Edits to a nanobody against an archaeal dihydroorotate dehydrogenase subunit

The target is the electron transfer subunit of a probable archaeal dihydroorotate dehydrogenase B (NAD(+)), or one domain of it: MYRAVKIEKIKEETPTIKTFFFKDNSEPEPGQFYMIWLPGVDEFPMSISYIGDEKAFTVKKIGKGTSAMHKLKEGDKLWIRGPYGRGFKIEDGYALIIGGGSGMATLAPLIERVKGDIIIAARTKEELLFLDRFKDRNVYIATDDGSAGFKGFATELAKEVMDRRDYSIIYTCGPEIMMKKIIDMAIEKGIKVQASLERLMKCGIGICDSCSINGYRVCVDGPVFSNKELAEMKDLGKYKRDSSGRRVPI

The starting nanobody, numbered sequentially along its chain, is: QVQLQESGGGLVQPGGSLRLSCSASGSTSSIFNMGWYRQALGKQRELVANIFSSGSTNYIDSVKGRFTISRDNAKNMVYLQMNSLKPEDTAVYFCNANTLETVLLVRGGGYWGQGTQVTVSS

Predicted structure:
């Protein structure tokens, strides 16, 4: 059942990403998501990006629903249900956390709860998310265009970082091809990995099967998956489902 | 702590070849990546090619098949063989090196050479 929350504050993070703060009595875990309803427009999932008395969604403007959300103002109502899904399982030790683009939003509450190094990646420096939020952590930067940090892919930088330091676990969220490469690297090196996957969601509670990948439903079995589950996903990095449920290439 | 010195630039006719060299000195054991960037007059500096200590390479599309980057790890040298040169390849070419320290949020920047001019003139 949807409930109304008031948007208390909006922060512009990048030219295409905003953070919407609200109060809500739910108690999410890092990596869980809510379903957002914009009446007359759209219904879509969004990971929690701030946890505590002040909660938030950090939303990249991509499609119809997220574009409409970006038009909202402080004081407007937002309709939500959740939290849903299986979040990150926080492990002891020293982690490597790898976020690409808006995937940093999913990782951010986890980052605040673990020891580890962080790779923040984006296409350009203007699209790097949460630099100020994590400025006191050991943060490596990669940009596709080289405008900040390492010019290249997060996966290339991750390999160099992992070759020079031992990590007990890798946490990742971002473009699926990036995550696939990181997952493969972790498995090859025998390192624990958790990845937060994104799939088309209609119901968010496991009824409609629209979020499926290779027998897993992202909304209830995930969105966070680990080594054994990820190794069984033959479609990961290759195929997704469209709005009609058809299996199509990424 | 890392110093880079380029050589091999010059004037060449279209279709010609040049080989750029970059030597690294100082604290070189921490370098994981070296590469070549170029900056044409009035344009921003752009990656041309880079090479990891593992031997893996990247190229921009406009030079694929014409340019080859290579590395001599024992000498801390990186080379850019430039074949089939075109007037659009005219630029100052800069050697670049990265360590994990240079890609940190706080530090940034990388190590750069002073550049070597390549001019392809008809």
């Amino acid at each position: 059942m949807y409930r109304a929350v008031k948007i208390e504050k909006i922060k512009e993070e990048t030219p295409t990403i905003k953070t919407f703060f609200f109060k809500d009595n739910s108690e999410p875990e890092p990596g869980q998501f809510y379903m957002i309803w914009l009446p007359g427009v759209d219904e879509f999932p969004m990971s929690i990006s701030y946890i505590g008395d002040e909660k938030a969604f950090t939303v990249k403007k991509i499609g119809k629903g997220t574009s409409a959300m970006h038009k909202l103002k402080e004081g407007d109502k937002l309709w939500i249900r959740g939290p849903y899904g299986r979040g990150f399982k926080i492990e002891d030790g020293y982690a490597l956390i790898i976020g690409g683009g808006s995937g940093m939003a999913t990782l951010a509450p986890l980052i605040e709860r673990v020891k580890g190094d962080i790779i923040i990646a984006a296409r350009t420096k203007e699209e790097l998310l949460f630099l100020d939020r994590f400025k006191d952590r050991n943060v490596y930067i990669a940009t596709d265009d080289g405008s900040a940090g390492f010019k290249g892919f997060a996966t290339e930088l991750a390999k160099e970082v992992m070759d020079r330091r031992d990590y007990s676990i890798i946490y990742t969220c971002g473009p699926e091809i990036m995550m696939k490469k990181i997952i493969d690297m972790a498995i090859e090196k025998g390192i624990k990995v958790q990845a937060s996957l994104e799939r088309l969601m209609k119901c968010g509670i496991g009824i409609c099967d629209s979020c499926s990948i290779n027998g897993y439903r992202v909304c209830v079995d995930g969105p966070v998956f680990s080594n054994k589950e990820l190794a069984e996903m033959k479609d990961l990095g290759k195929y997704k489902r469209d709005s009609s449920g058809r299996r199509v290439p990424i | 702590q890392v110093q880079l010195q380029e050589s091999g630039g010059g004037l060449v006719q279209p279709g010609g070849s040049l080989r750029l060299s970059c030597s690294a000195s100082g604290s070189t054991s921490s370098i994981f990546n070296m590469g070549w960037y170029r900056q044409a007059l009035g344009k921003q500096r752009e990656l041309v090619a880079n090479i990891f200590s593992s031997g893996s390479t990247n190229y921009i599309d406009s030079v694929k098949g014409r340019f080859t980057i290579s590395r001599d790890n024992a000498k801390n040298m990186v080379y850019l063989q430039m074949n089939s040169l075109k007037p659009e390849d005219t630029a100052v070419y800069f050697c670049n090196a990265n360590t994990l320290e240079t890609v940190l949020l706080v530090r940034g920047g990388g190590y750069w050479g002073q550049g070597t001019q390549v001019t392809v003139s008809s």

All structures and binding outcomes here are computed predictions, not measurements.

The first candidate carries F52Y in CDR2 and L100V, L104Q and L105P in CDR3. F52 rests against target F150 and E156, L100 against V161 and R164, and L104 against Y140. L105 contacts target L131, V139 and I141 and forms a backbone hydrogen bond with V139. Predicted binding is much weaker, and the model cannot place the nanobody reliably. Proline lacks a backbone NH and may disrupt the pairing with V139, though any of the edits could contribute.

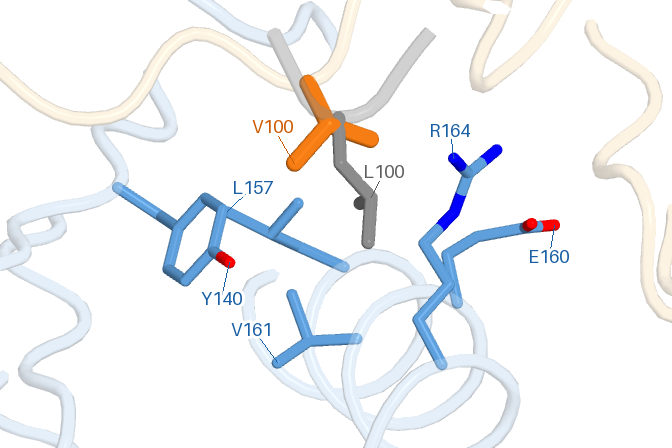
L100V beside target Y140, V161 and R164, with the old side chain gray, the new one orange and target residues blue. Here and below, any dashes link polar atoms that lie close in one sampled model; the text counts only contacts that most of the models share.

The next candidate combines S53A in CDR2, where the serine grazes target E160 and R164, with N98Q in CDR3, where the asparagine has no consistent partner. It is less likely to bind than the starting design, by the model. Its position on the target is uncertain, and the original contacts do little to explain the loss.

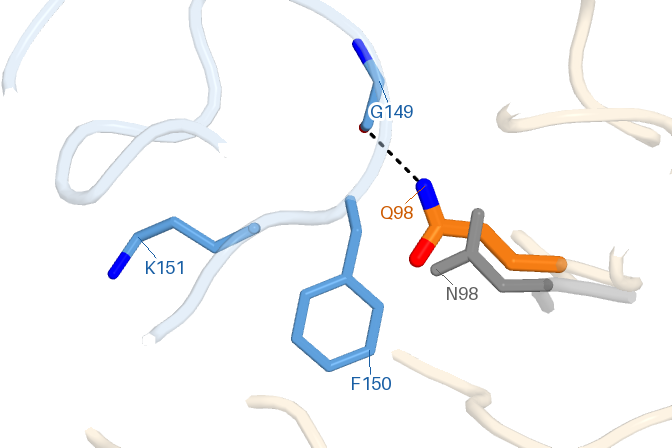
N98Q near target G149, F150 and K151.

L104M and L105I replace the leucines lying against target Y140 and against L131, V139 and I141, respectively. Predicted binding is weaker, with no dependable binding geometry. Both side chains remain hydrophobic, so that property alone appears insufficient here.

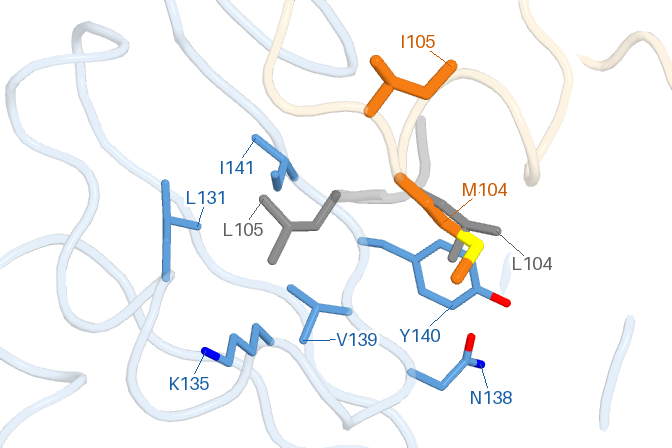
L104M and L105I with target L131, V139, Y140 and I141.

Another candidate carries F32N, S53Y, V103T and L105S. F32 in CDR1 contacts target F150 and E160, while V103 lies against G149 and F150 and pairs its backbone with I141. S53 sits at the edge of the interface, and L105 beside target L131. The model rates this candidate far less likely to bind and settles on no clear arrangement. Making positions 32, 103 and 105 polar together plausibly removes much of the hydrophobic contact.

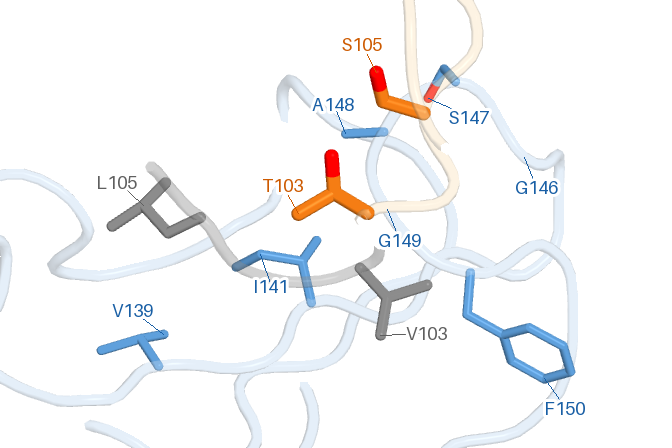
V103T and L105S, laid onto the earlier pose, near target V139, I141 and F150.

N33M changes a CDR1 residue touching target F150, and L105I changes the leucine at target L131, V139 and I141. Predicted binding becomes much weaker, and the docking is unresolved. The longer methionine may fit poorly beside F150, but its effect is not isolated.

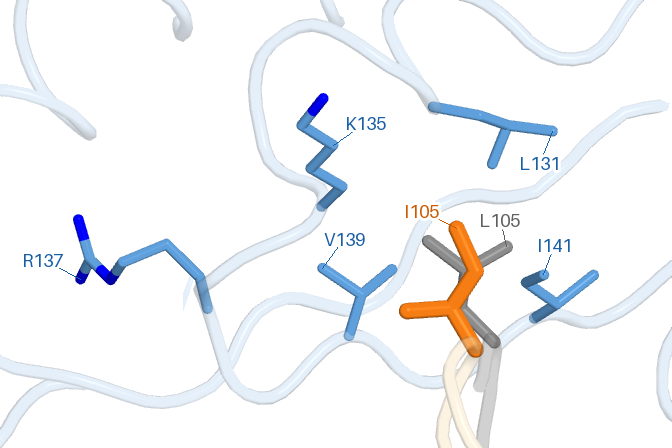
L105I among target L131, V139 and I141.

S30T, N33D, L104V and L105I follow. S30 in CDR1 only brushes target R164, N33 meets F150, and the two leucines cover the target strand from V139 to I141. Again, predicted binding is much weaker, without a trustworthy pose. A negative charge beside the F150 ring is one possible cost.

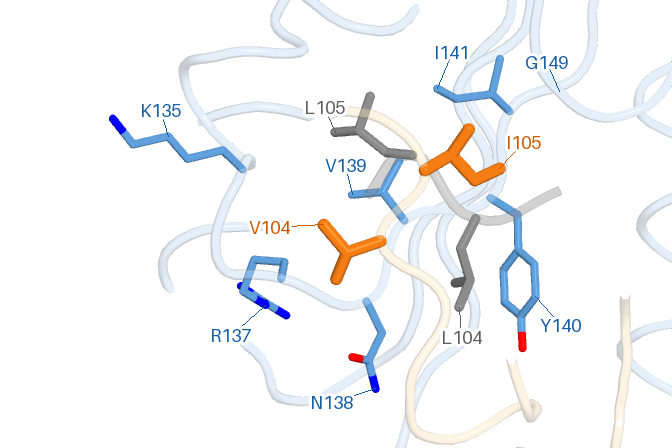
L104V and L105I along target V139, Y140 and I141.

F52I and V103A alter two residues that both contact target F150. This candidate is less likely to bind, by the model, and its contacts cannot be assigned. Both replacements are smaller and may leave F150 less well covered.

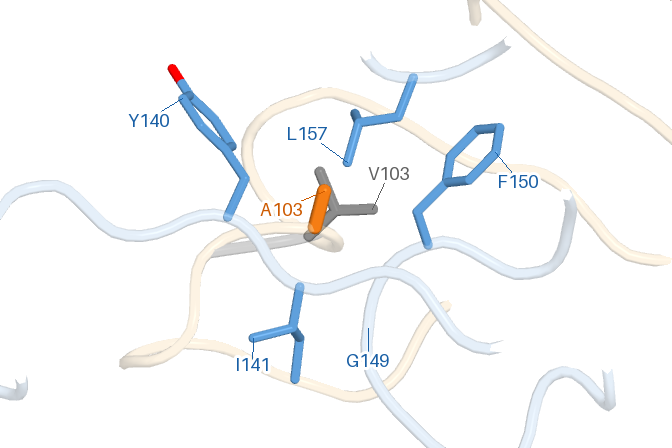
V103A near target I141, G149 and F150.

The next candidate has F32L and N33F at residues touching target F150, N98Q at one without a regular contact, and L105F at the leucine facing target L131, V139 and I141. Predicted binding is weaker, and the placement is ambiguous. The new rings at 33 and 105 may be too bulky, while position 32 gives up its ring.

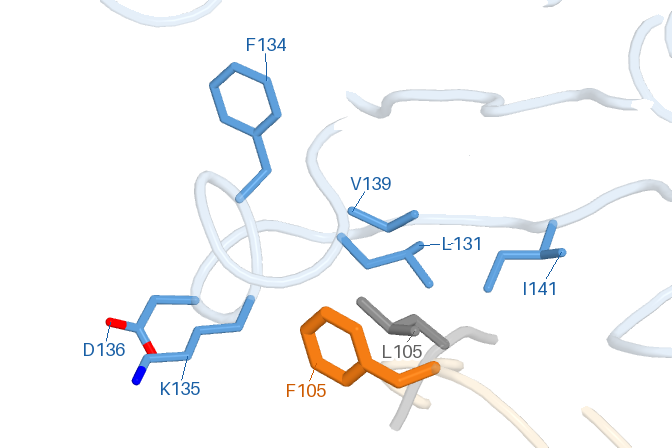
L105F near target L131, F134, V139 and I141.

L104N replaces the leucine on target Y140, and V106H replaces a CDR3 valine that skims target K135. Predicted binding is stronger, and this candidate becomes the running best. N104 forms hydrogen bonds with target N138 and the backbone of V139. H106 lies along target K135 and hydrogen-bonds to its backbone. Elsewhere, binder L105 gains contact with K135 and L100 loses contact with V161. Polar side chains probably suit this strand edge and its adjoining loop, where backbone groups are available as partners, although the two edits are not tested separately.

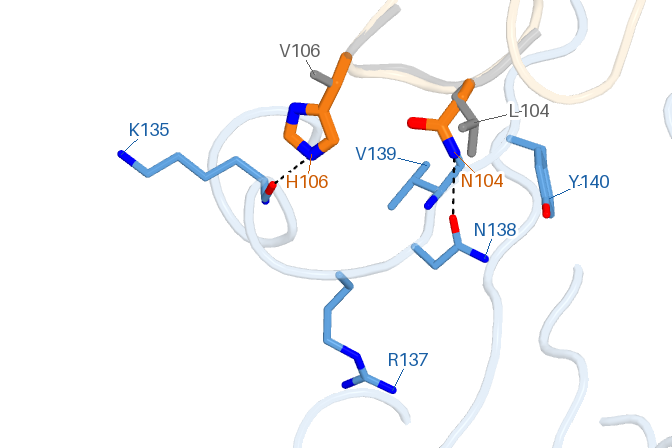
L104N and V106H with target K135, N138, V139 and Y140.

On that background come N33V, M34T, N58K and L105I. N33 touches target F150, M34 in CDR1 has no stable contact, N58 in CDR2 hydrogen-bonds to E156, and L105 meets L131, K135, V139 and I141. The candidate is more likely to bind, by the model, and all four edits enter the running best. K58 forms a salt bridge with target E156, V33 keeps the F150 contact, and T34 remains without a partner. I105 loses K135 but retains the other contacts and the backbone bond, and binder S53 gains a hydrogen bond to E160. The charge pair and a compact nonpolar residue beside F150 are plausible contributors. Since L105I also appears in three losing candidates, it seems tolerated in this context, with no evidence that it helps alone.

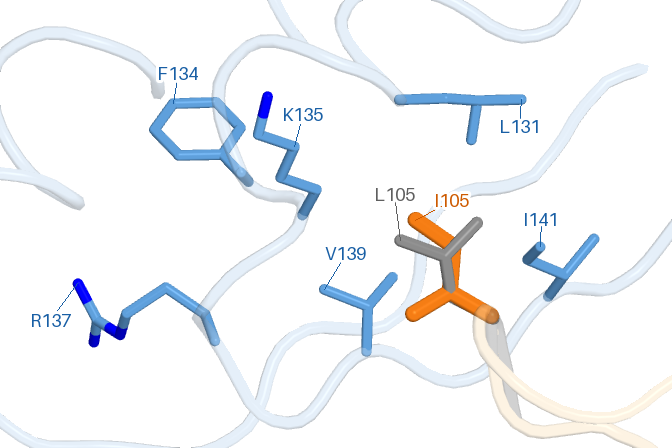
L105I beside target L131, K135, V139 and I141.

R107N and G108S change two CDR3 residues that make no lasting contact with the target. Predicted binding is stronger, so both are carried into the running best. Neither new residue engages the target, and the contacts do not explain the gain. An effect on the loop's conformation is possible.

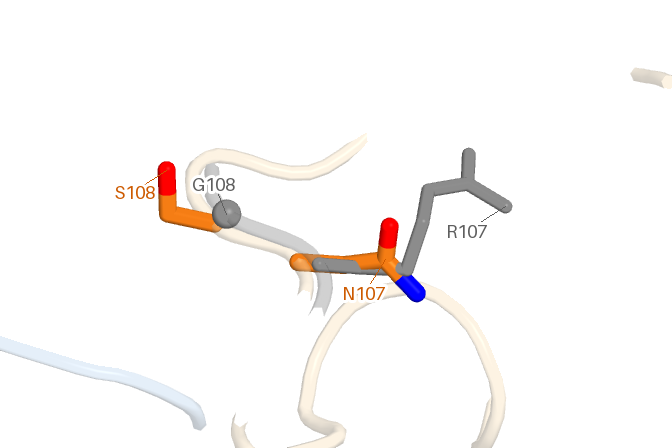
R107N and G108S, with no target residue close enough to draw.

The following candidate pairs S30H, at a serine now clear of the target, with F52Y, at the phenylalanine on target F150. Predicted binding is much weaker than for the running best. H30 makes only a glancing contact with target R164, and Y52 still rests on F150, so the contacts give no clear reason. Tyrosine at 52 also appears in the first candidate, and its hydroxyl may be poorly accommodated, but it is never tested alone.

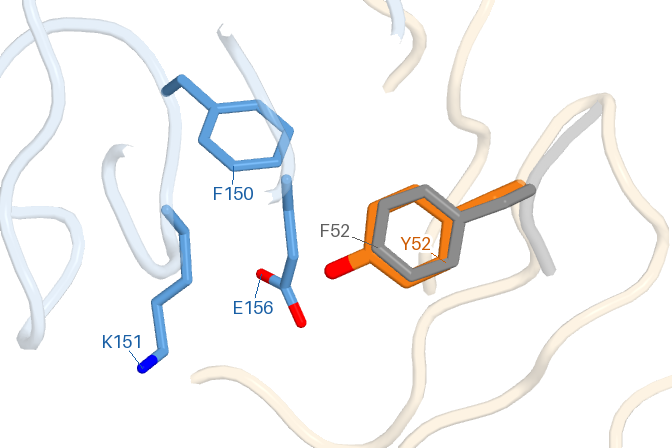
F52Y with target F150, K151 and E156.

S30W, V33W, V103M and I105Y change the free serine, two valines touching target F150, and the isoleucine against L131, V139 and I141. By the model, this candidate is far less likely to bind, and no reliable complex emerges. Every replacement is larger, and crowding at 33, 103 or 105 could prevent the close approach that backbone pairing requires.

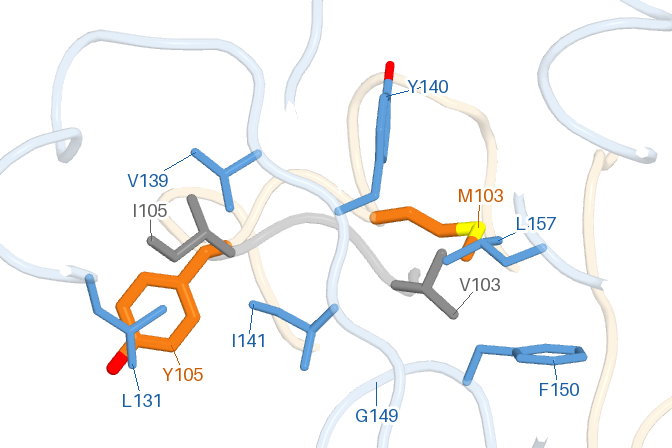
V103M and I105Y near target L131, V139, I141 and F150.

S29E and I31D alter CDR1, where S29 has no regular partner and I31 grazes target R164. With them, N104W and H106T replace the residues hydrogen-bonded to target N138, V139 and K135. Predicted binding is much weaker, with the pose undetermined. The CDR3 edits probably forfeit those bonds, and the added acids may be repelled by target E160.

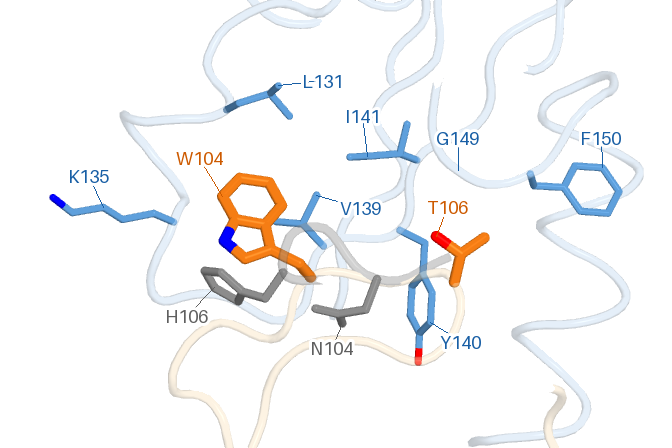
N104W and H106T near target K135, V139 and Y140.

S29M and I31H change the same two CDR1 positions, whose only contact is the marginal one between I31 and target R164. The model finds the candidate much less likely to bind and cannot dock it with confidence. So slight a contact does not account for the loss. These residues may instead help shape the loop that presents F32.

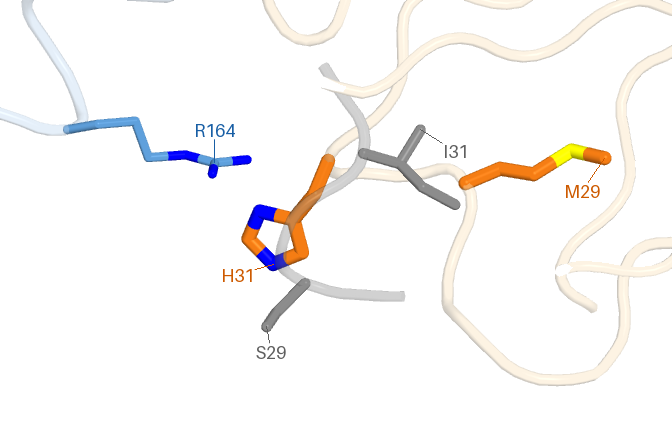
S29M and I31H near target R164.

F32Y adds a hydroxyl to the ring that now contacts target F150, L157 and E160, while S53G removes the side chain hydrogen-bonded to E160. Predicted binding is much weaker, and the orientation is unclear. Glycine cannot make the serine's bond, and tyrosine may bring a polar group into a largely nonpolar site.

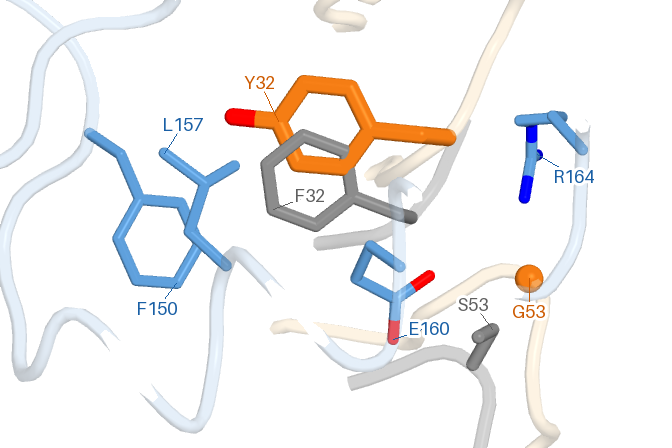
F32Y and S53G with target F150, L157, E160 and R164.

F32I, L100Q, V103D and I105E replace hydrophobic residues across the interface. F32 and V103 contact target F150, L100 now reaches Y140, V161 and R164, and I105 meets L131, V139 and I141. This candidate is far less likely to bind, by the model, and has no credible pose. Burying two acids against nonpolar target residues would be costly, and the edits at 32 and 100 may add to the loss.

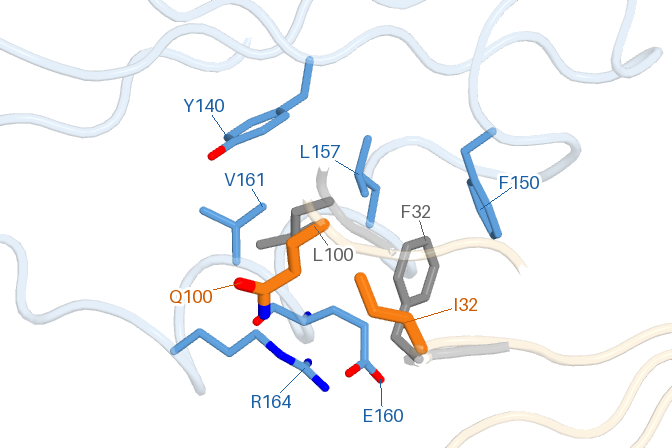
F32I and L100Q, laid onto the earlier pose, near target Y140, F150, L157 and V161.

The best design overall carries N33V, M34T, N58K, L104N, L105I, V106H, R107N and G108S. Its predicted binding is much stronger than that of the starting design, and its modelled interface is moderately confident. Its sequence is: QVQLQESGGGLVQPGGSLRLSCSASGSTSSIFVTGWYRQALGKQRELVANIFSSGSTKYIDSVKGRFTISRDNAKNMVYLQMNSLKPEDTAVYFCNANTLETVNIHNSGGYWGQGTQVTVSS

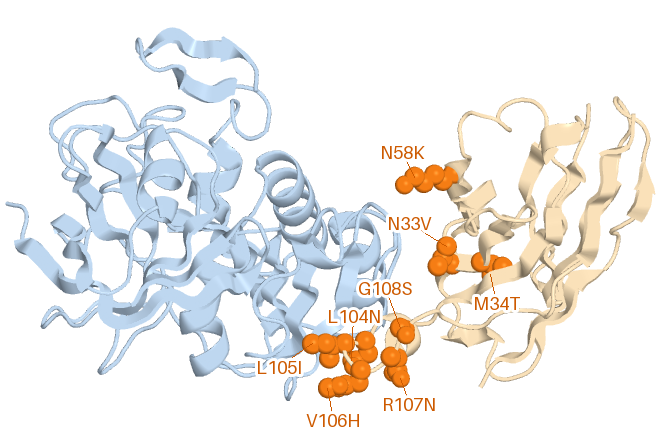
The final complex, with the target pale blue, the binder pale orange and side chains that differ from the start as orange spheres.

Against this target, the predictions favor a CDR3 that pairs its backbone with the V139 to I141 strand, using aliphatic side chains such as V103 and I105 and hydrogen-bonding ones such as N104 and H106. They favor nonpolar cover for target F150 from binder F32, V33, F52 and V103, with L100 against target Y140, V161 and R164 and framework L47 against K151. A small hydrogen-bonding residue at 53 suits target E160. Lysine at 58 may suit E156, though that salt bridge is not among the final model's consistent contacts.

The predictions disfavor candidates with bulky residues at 33, 103 or 105, polar or charged residues at 103 and 105, proline in the paired strand, or replacements for F32 and F52. Candidates edited at 29 to 31 also fare poorly despite little contact there. Because every candidate combines edits, these preferences are inferences from groups of changes.